Mutating a nanobody against a Brevundimonas nucleotidyltransferase domain

The surface covered by this nanobody combined a helix bearing both hydrophobic and charged side chains, a cluster of aspartates on and beside the strands, and a patch rich in phenylalanine. It belonged to a polymerase beta nucleotidyltransferase domain-containing protein from Brevundimonas. All structures and effects on binding were computed predictions, not measurements.

Target sequence: MRRAIALTRLRHLEPTLRGQGVDHLYLFGSVARDEARATSDVDVAFDVRPGASFDAFDQGRICLDLAEALGVSAVDFVERRTFSPRFAREVEPELLRVF

Starting nanobody, numbered sequentially like the target rather than by an antibody scheme: QVQLVESGGGSVQAGGSLRLSCAASGNTSNIKSMGWFRQAPGKEREGVAALDLSDGTAYYADSVKGRFTVSLDNAKNTVYLQMNSLKPEDTALYYCAAIAERPYDGRSDIIDTFYWGQGTQVTVSA

Here is the predicted structure of the unmutated complex.
């Protein structure tokens, strides 16, 4: 998937995702670098709004909504605060802010 | 990669029962949890039930508690959803989902990846 297409589709979800407790959304990985192949995963990182209730059902529902919007069968949907320090150093420079 | 295949959907009258199955295949040893989501026409997707595979803890949406039971056949990597006392409002497309760990992009870092099936239709008539 091309980076510009992924950004456009994800930005359309902003009101819905904010209503579900997502504070910020980011692309990373091969899509964010505009290097994705047809078989590449789509990597999405997010921040939860402080004080929001956010459980595994919320995460799963959002992943399904993202996968449908992007037209893919699997999505990496990872809370940014769970990045290990090493992973954060490698990924943070390539994070592409969606909202 | 994990593949999920749902089965057991169908039509039933209110008060009836159905049992959904979700068979996982591929790299199943890294699956951390499996569960069920549903979407009725014109409605938002909602979580139904989930099972933490590490300790067997089950979670249910309030709308299905006492009527639905999630369980695991560990030998077959298959999760079941037993649906009893079905109501017309349970009519939906039911999706199986899983969270599995995998190495990120060939690196040593581990990331959780969400997988989902194509869904199986459940229709409950009054």
């Amino acid at each position: 998937m091309r980076r510009a297409i992924a950004l456009t589709r994800l930005r359309h979800l902003e009101p819905t995702l904010r209503g579900q407790g997502v504070d910020h959304l980011y692309l990373f990985g091969s899509v964010a670098r505009d290097e994705a192949r047809a078989t590449s995963d789509v990597d999405v990182a997010f921040d939860v709004r402080p004080g929001a209730s956010f459980d595994a059902f919320d995460q799963g529902r959002i992943c399904l909504d993202l996968a449908e919007a992007l037209g893919v069968s699997a999505v990496d949907f990872v809370e940014r605060r769970t990045f290990s320090p090493r992973f954060a150093r490698e990924v943070e420079p390539e994070l592409l802010r969606v909202f | 990669q994990v593949q999920l295949v749902e089965s057991g959907g169908g039509s039933v009258q209110a008060g009836g029962s159905l049992r959904l199955s979700c068979a996982a295949s591929g790299n199943t040893s890294n699956i951390k949890s499996m569960g069920w989501f549903r979407q009725a026409p014109g409605k938002e997707r909602e979580g139904v039930a989930a099972l933490d595979l590490s300790d067997g803890t089950a979670y249910y949406a309030d709308s299905v508690k006492g009527r639905f039971t999630v369980s695991l056949d560990n030998a077959k990597n298959t999760v079941y959803l037993q649906m009893n006392s079905l109501k017309p409002e349970d009519t939906a497309l039911y999706y199986c989902a899983a969270i599995a760990e995998r190495p990120y992009d060939g690196r040593s870092d581990i990331i959780d990846t969400f997988y989902w099936g194509q869904g199986t239709q459940v229709t409950v008539s009054a």

The nanobody's framework residues Phe37, Arg45 and Trp116 lay against the helix, while its CDR3 loop reached across the rest. Mutations were in CDR3 unless noted. Each mutant was made from the running best, initially the starting design, and only improvements were carried forward.

Aspartate 112 to leucine was paired with phenylalanine 114 to threonine, and the modelled interface deteriorated. Position 112 only grazed the target either way. Phe114 had rested against the target's Gly60, Cys63 and Leu64, whereas threonine reached just Cys63. Lost helix packing was a plausible cause, though the mutations were not separated here.

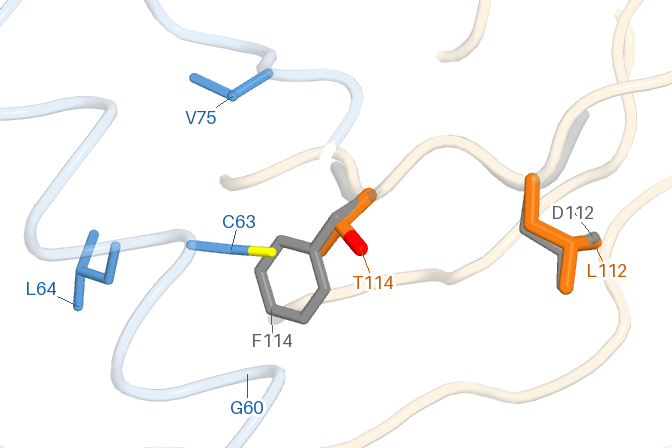
Aspartate 112 to leucine and phenylalanine 114 to threonine, with old side chains gray, new ones orange, and target Gly60, Cys63 and Leu64 blue. In every panel, a dashed line is a polar contact in that particular model; only those that persist from model to model count as bonds in the text.

With phenylalanine 114 to proline, the modelled interface deteriorated sharply. No reliable bound arrangement emerged. Proline removes the aromatic ring and restricts the backbone, and either could have disrupted the fit against the helix.

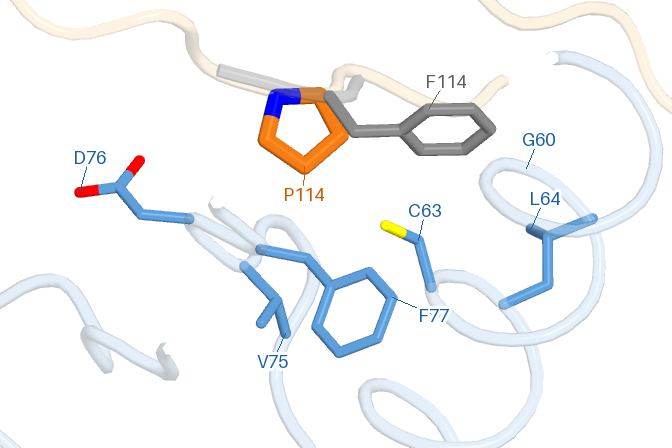
Phenylalanine 114 to proline, overlaid on the earlier pose near target Gly60, Cys63 and Leu64.

Arginine 102 to aspartate left the modelled interface about the same. Salt bridges to the target's Asp41 and Asp76 disappeared, but the nanobody's Tyr104 gained packing and a hydrogen bond with target Asp43, which may have compensated.

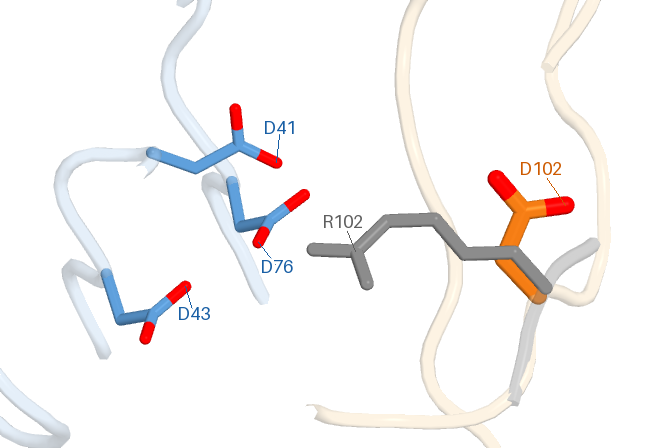
Arginine 102 to aspartate beside target Asp41, Asp43 and Asp76.

Changing tyrosine 115 to leucine made the modelled interface deteriorate. Tyrosine had leaned on the target's Ala74, while leucine found no lasting partner. Framework Phe37 and Trp116 also lost touch with target Leu64 and Ser73, respectively, suggesting that the ring helped seat the surrounding surface.

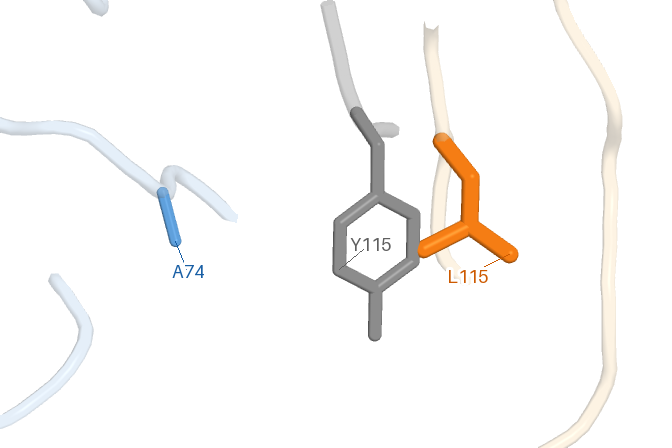
Tyrosine 115 to leucine beside target Ala74.

After tyrosine 104 to isoleucine, the modelled interface deteriorated. Both side chains met the target's Phe28 and Phe87, so their own contacts did not explain it. The cost may have been indirect, since nanobody Ile111 lost target Phe28 and nanobody Tyr115 lost target Ala74.

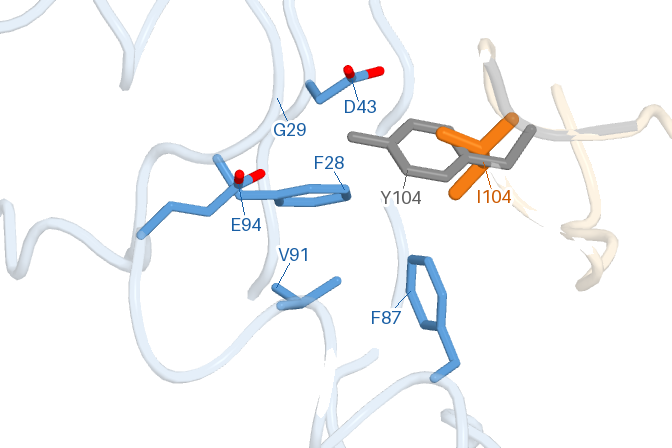
Tyrosine 104 to isoleucine among target Phe28, Phe87 and Val91.

Isoleucine 110 to aspartate improved the modelled interface greatly, and this mutant became the running best. Neither residue held a consistent contact with the target. Elsewhere, nanobody Ile111 moved from target Phe28 to Phe87, and packing along the helix shifted. A carboxylate may have suited an exposed loop position better than a hydrophobic group, but the contacts gave no direct explanation.

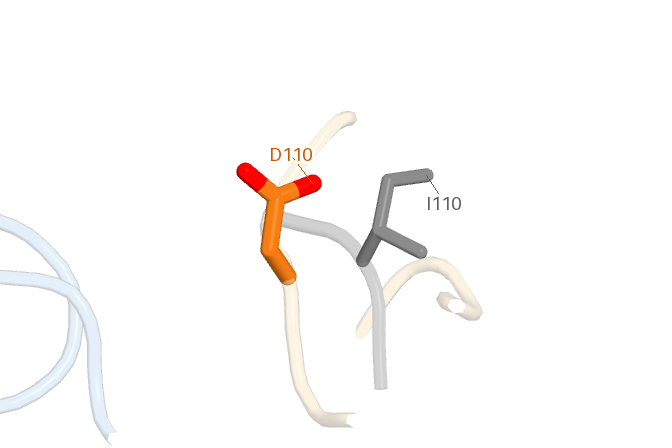
Isoleucine 110 to aspartate, with no target residue near enough to draw.

Tyrosine 104 to threonine made little difference to the modelled interface. In the running best, tyrosine lay against the target's Phe28, Gly29 and Phe87 and hydrogen-bonded to Glu94 and the Gly29 backbone. Threonine merely brushed Phe87. Why so much contact was dispensable was unclear, especially as isoleucine had been costly in the starting design.

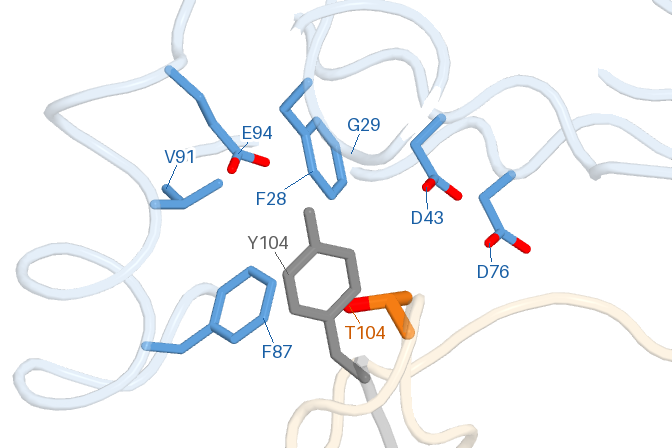
Tyrosine 104 to threonine near target Phe28, Gly29, Phe87 and Glu94.

With arginine 102 to tyrosine, the modelled interface deteriorated severely. Arginine had been forming salt bridges with the target's Asp43 and Asp76, and the mutant could not be placed with confidence. Positive charge seemed to matter more in this background than in the starting design.

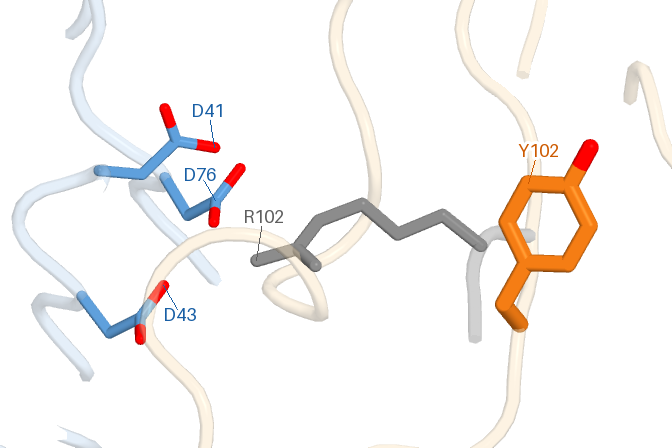
Arginine 102 to tyrosine, overlaid on the earlier pose beside target Asp41, Asp43 and Asp76.

Aspartate 109 to tryptophan came with isoleucine 111 to lysine, and the modelled interface deteriorated greatly. Asp109 had formed a salt bridge with target Arg86, and both original residues had touched target Phe87. The mutant had no dependable pose. Added bulk at 109, a charge facing hydrophobic surface at 111, or both could have been responsible.

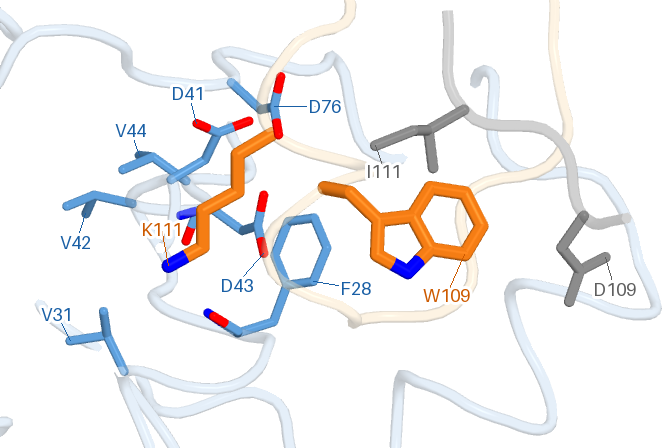
Aspartate 109 to tryptophan and isoleucine 111 to lysine, overlaid on the earlier pose near target Phe28, Asp41, Asp43 and Asp76.

Combining alanine 50 to isoleucine, in CDR2, with threonine 113 to serine made the modelled interface deteriorate sharply. Isoleucine kept the contact with target Phe57 and added Ala56, and serine preserved the hydrogen bond to target Asp76. However, nanobody Ile111 and Trp116 came away from target Phe87 and Gly60, respectively. The binder may have been nudged out of position, though neither mutation could be singled out.

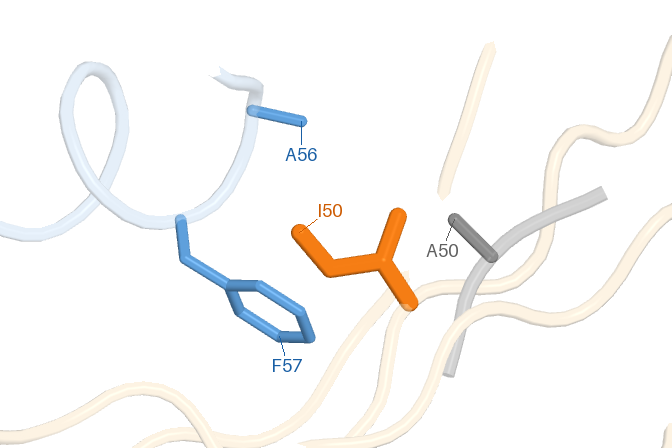
Alanine 50 to isoleucine beside target Ala56 and Phe57.

After aspartate 109 to serine, the modelled interface held roughly steady. Serine stayed against the target's Phe87 and traded the Arg86 salt bridge for a hydrogen bond to Glu90. A small polar side chain apparently sufficed.

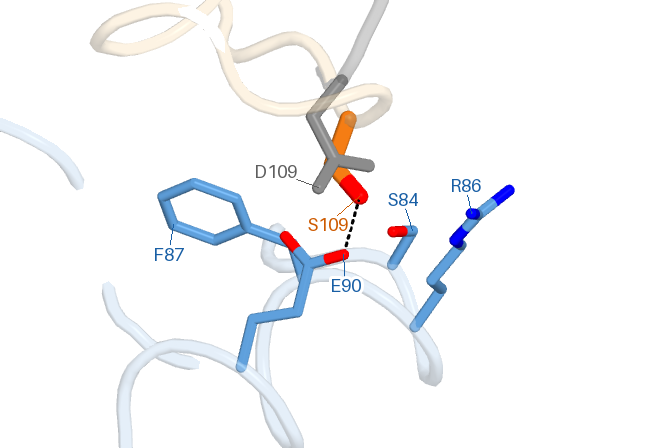
Aspartate 109 to serine near target Arg86, Phe87 and Glu90.

Phenylalanine 114 to threonine, this time alone, caused the modelled interface to deteriorate severely. The ring had covered the target's Gln59 and Gly60, and without it the nanobody's placement became uncertain. Glycine leaves a flat opening on a helix, which a broad ring probably filled better than threonine or proline could.

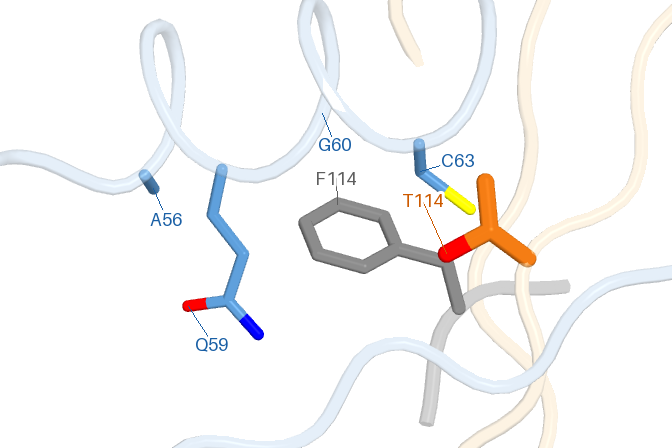
Phenylalanine 114 to threonine near target Gln59, Gly60 and Cys63.

With threonine 113 to asparagine, the modelled interface deteriorated greatly. Threonine had hydrogen-bonded to the target's Asp76, and the mutant yielded no trustworthy complex. Asparagine can also donate hydrogen bonds, so threonine's shorter reach and branched shape may have been what mattered.

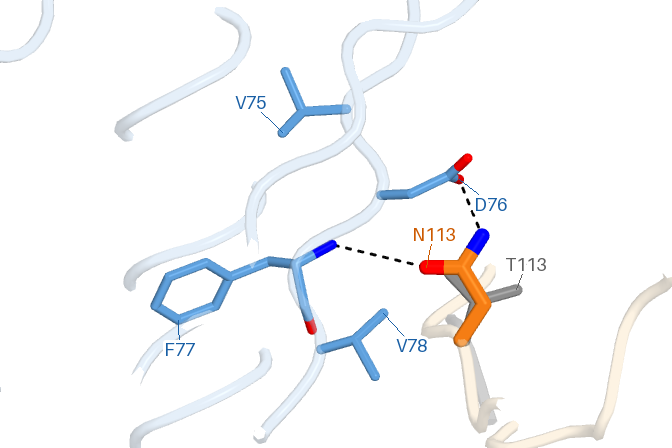
Threonine 113 to asparagine beside target Val75, Asp76, Phe77 and Val78.

Arginine 102 to glutamate made the modelled interface deteriorate steeply. The salt bridges to target Asp43 and Asp76 vanished, and glutamate made no stable contact. Charge repulsion was plausible but could not be the whole story, since aspartate had been tolerated in the starting design. The loop carrying Asp110 may have depended more on this anchor.

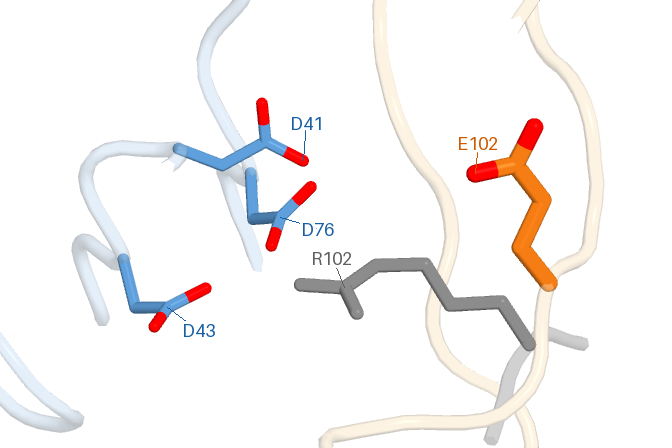
Arginine 102 to glutamate beside target Asp41, Asp43 and Asp76.

When aspartate 109 to tryptophan was tried alone, the modelled interface deteriorated sharply. Tryptophan spread over the target's Arg86, Phe87 and Glu90 but gave up the salt bridge. Serine had lost that bridge harmlessly, so bulk was the likelier problem. This mutation could therefore have accounted for the earlier result with lysine 111.

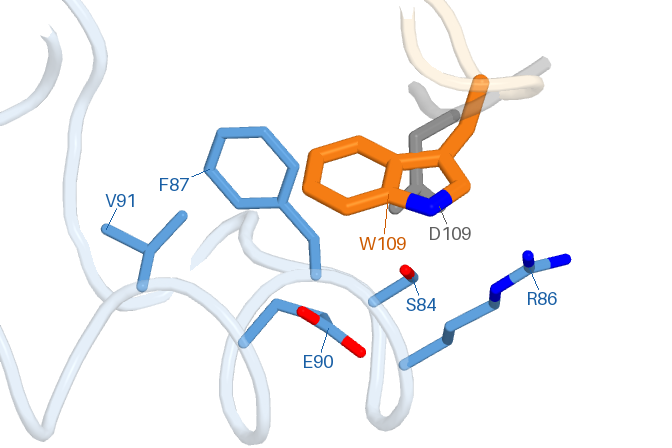
Aspartate 109 to tryptophan near target Arg86, Phe87 and Glu90.

Arginine 107 to valine together with aspartate 110 to glutamate left the modelled interface essentially unchanged. Arginine had only skimmed the target's Arg86 and Glu90, whereas valine settled against Phe87 and Glu90. Glutamate kept the negative charge at 110, still without a regular partner.

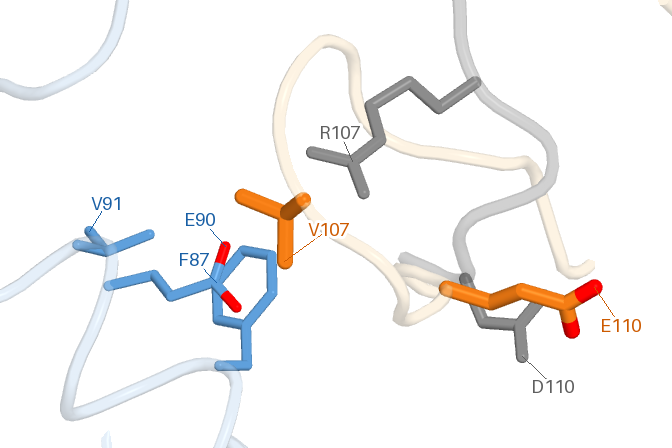
Arginine 107 to valine and aspartate 110 to glutamate, with the old binder overlaid on the new pose near target Phe87, Glu90 and Val91.

With isoleucine 111 to phenylalanine, the modelled interface improved, giving a new running best. Isoleucine had touched the target's Asp76 and Phe87, and phenylalanine additionally reached Phe28, Val78 and Phe83. The larger ring probably filled this aromatic patch more completely. Next door, nanobody Asp110 gained packing against target Phe87 and a backbone-to-backbone hydrogen bond with target Ser84.

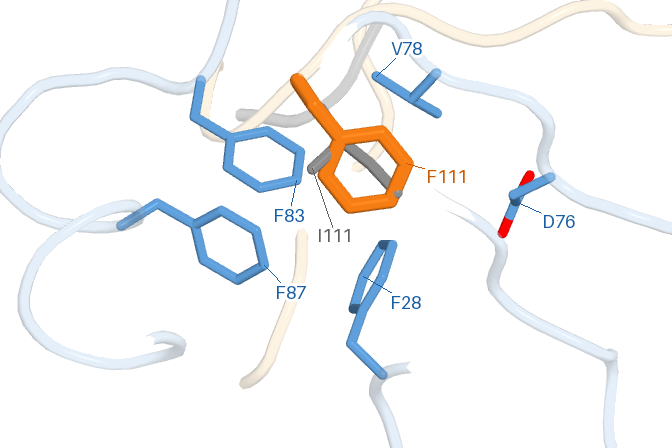
Isoleucine 111 to phenylalanine among target Phe28, Val78, Phe83 and Phe87.

Arginine 102 to lysine was paired with aspartate 112 to tyrosine, and the modelled interface improved, so both joined the running best. Lysine kept the salt bridges to target Asp41 and Asp76 but not Asp43, while tyrosine, like aspartate, scarcely met target Val78. Nanobody Tyr104 gained contact with target Val91. Removing a negative charge near an acidic surface may have helped, but neither mutation was tested alone.

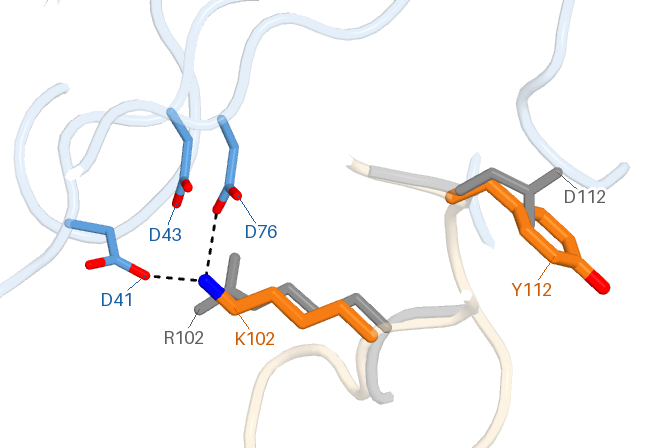
Arginine 102 to lysine and aspartate 112 to tyrosine, with target Asp41, Asp43 and Asp76.

Phenylalanine 111 to serine made the modelled interface deteriorate severely. The ring had nestled against the target's Asp76, Val78, Phe83 and Phe87, and no convincing pose remained without it. Serine was presumably too small and polar for this largely hydrophobic site.

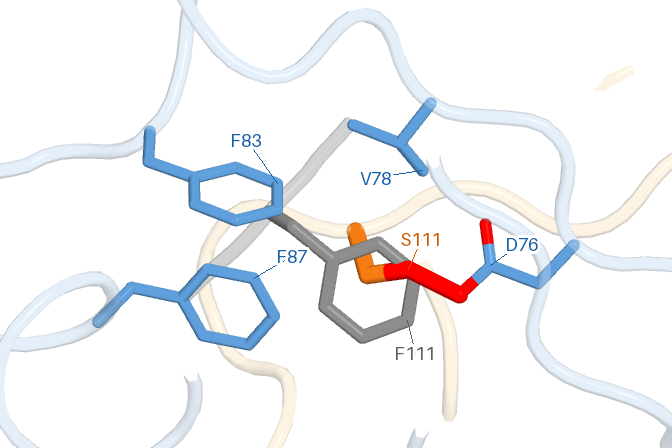
Phenylalanine 111 to serine among target Asp76, Val78, Phe83 and Phe87.

The best design overall carried arginine 102 to lysine, isoleucine 110 to aspartate, isoleucine 111 to phenylalanine and aspartate 112 to tyrosine. Its modelled interface was confidently predicted and greatly improved over the start.

Final sequence: QVQLVESGGGSVQAGGSLRLSCAASGNTSNIKSMGWFRQAPGKEREGVAALDLSDGTAYYADSVKGRFTVSLDNAKNTVYLQMNSLKPEDTALYYCAAIAEKPYDGRSDDFYTFYWGQGTQVTVSA

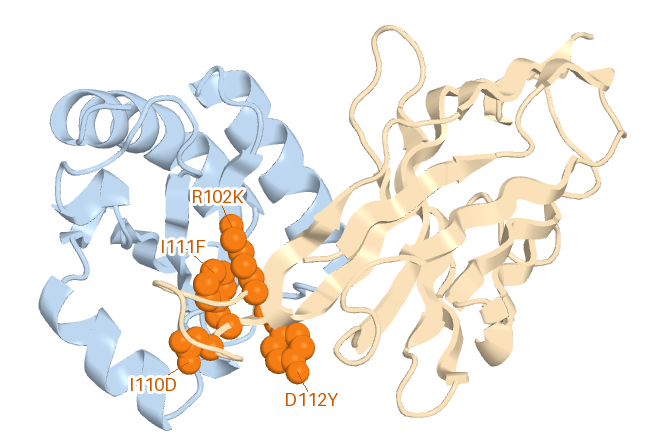
The whole final complex, with the target pale blue, the binder pale orange and side chains that differ from the start as orange spheres.

Taken together, the predictions favored phenylalanine at binder position 111, against the target's Val78, Phe83 and Phe87, and at 114, over the helix at target Gly60. For the target's aspartates they favored threonine at binder position 113 and, once Asp110 was present, lysine or arginine at 102. An acidic residue suited binder position 110, which in the final model formed a salt bridge with target Arg86. Tyrosine was preferred to leucine at 115, and the unmutated framework residues Phe37, Arg45 and Trp116 continued to cover the helix.

The predictions were more permissive at binder position 107, accepted aspartate or serine at 109, and were mixed at 104. They disfavored a bulky residue at 109, serine at 111, asparagine at 113, loss of the ring at 114, isoleucine at 50 combined with serine at 113, and removal of the positive charge at 102 from a loop carrying Asp110.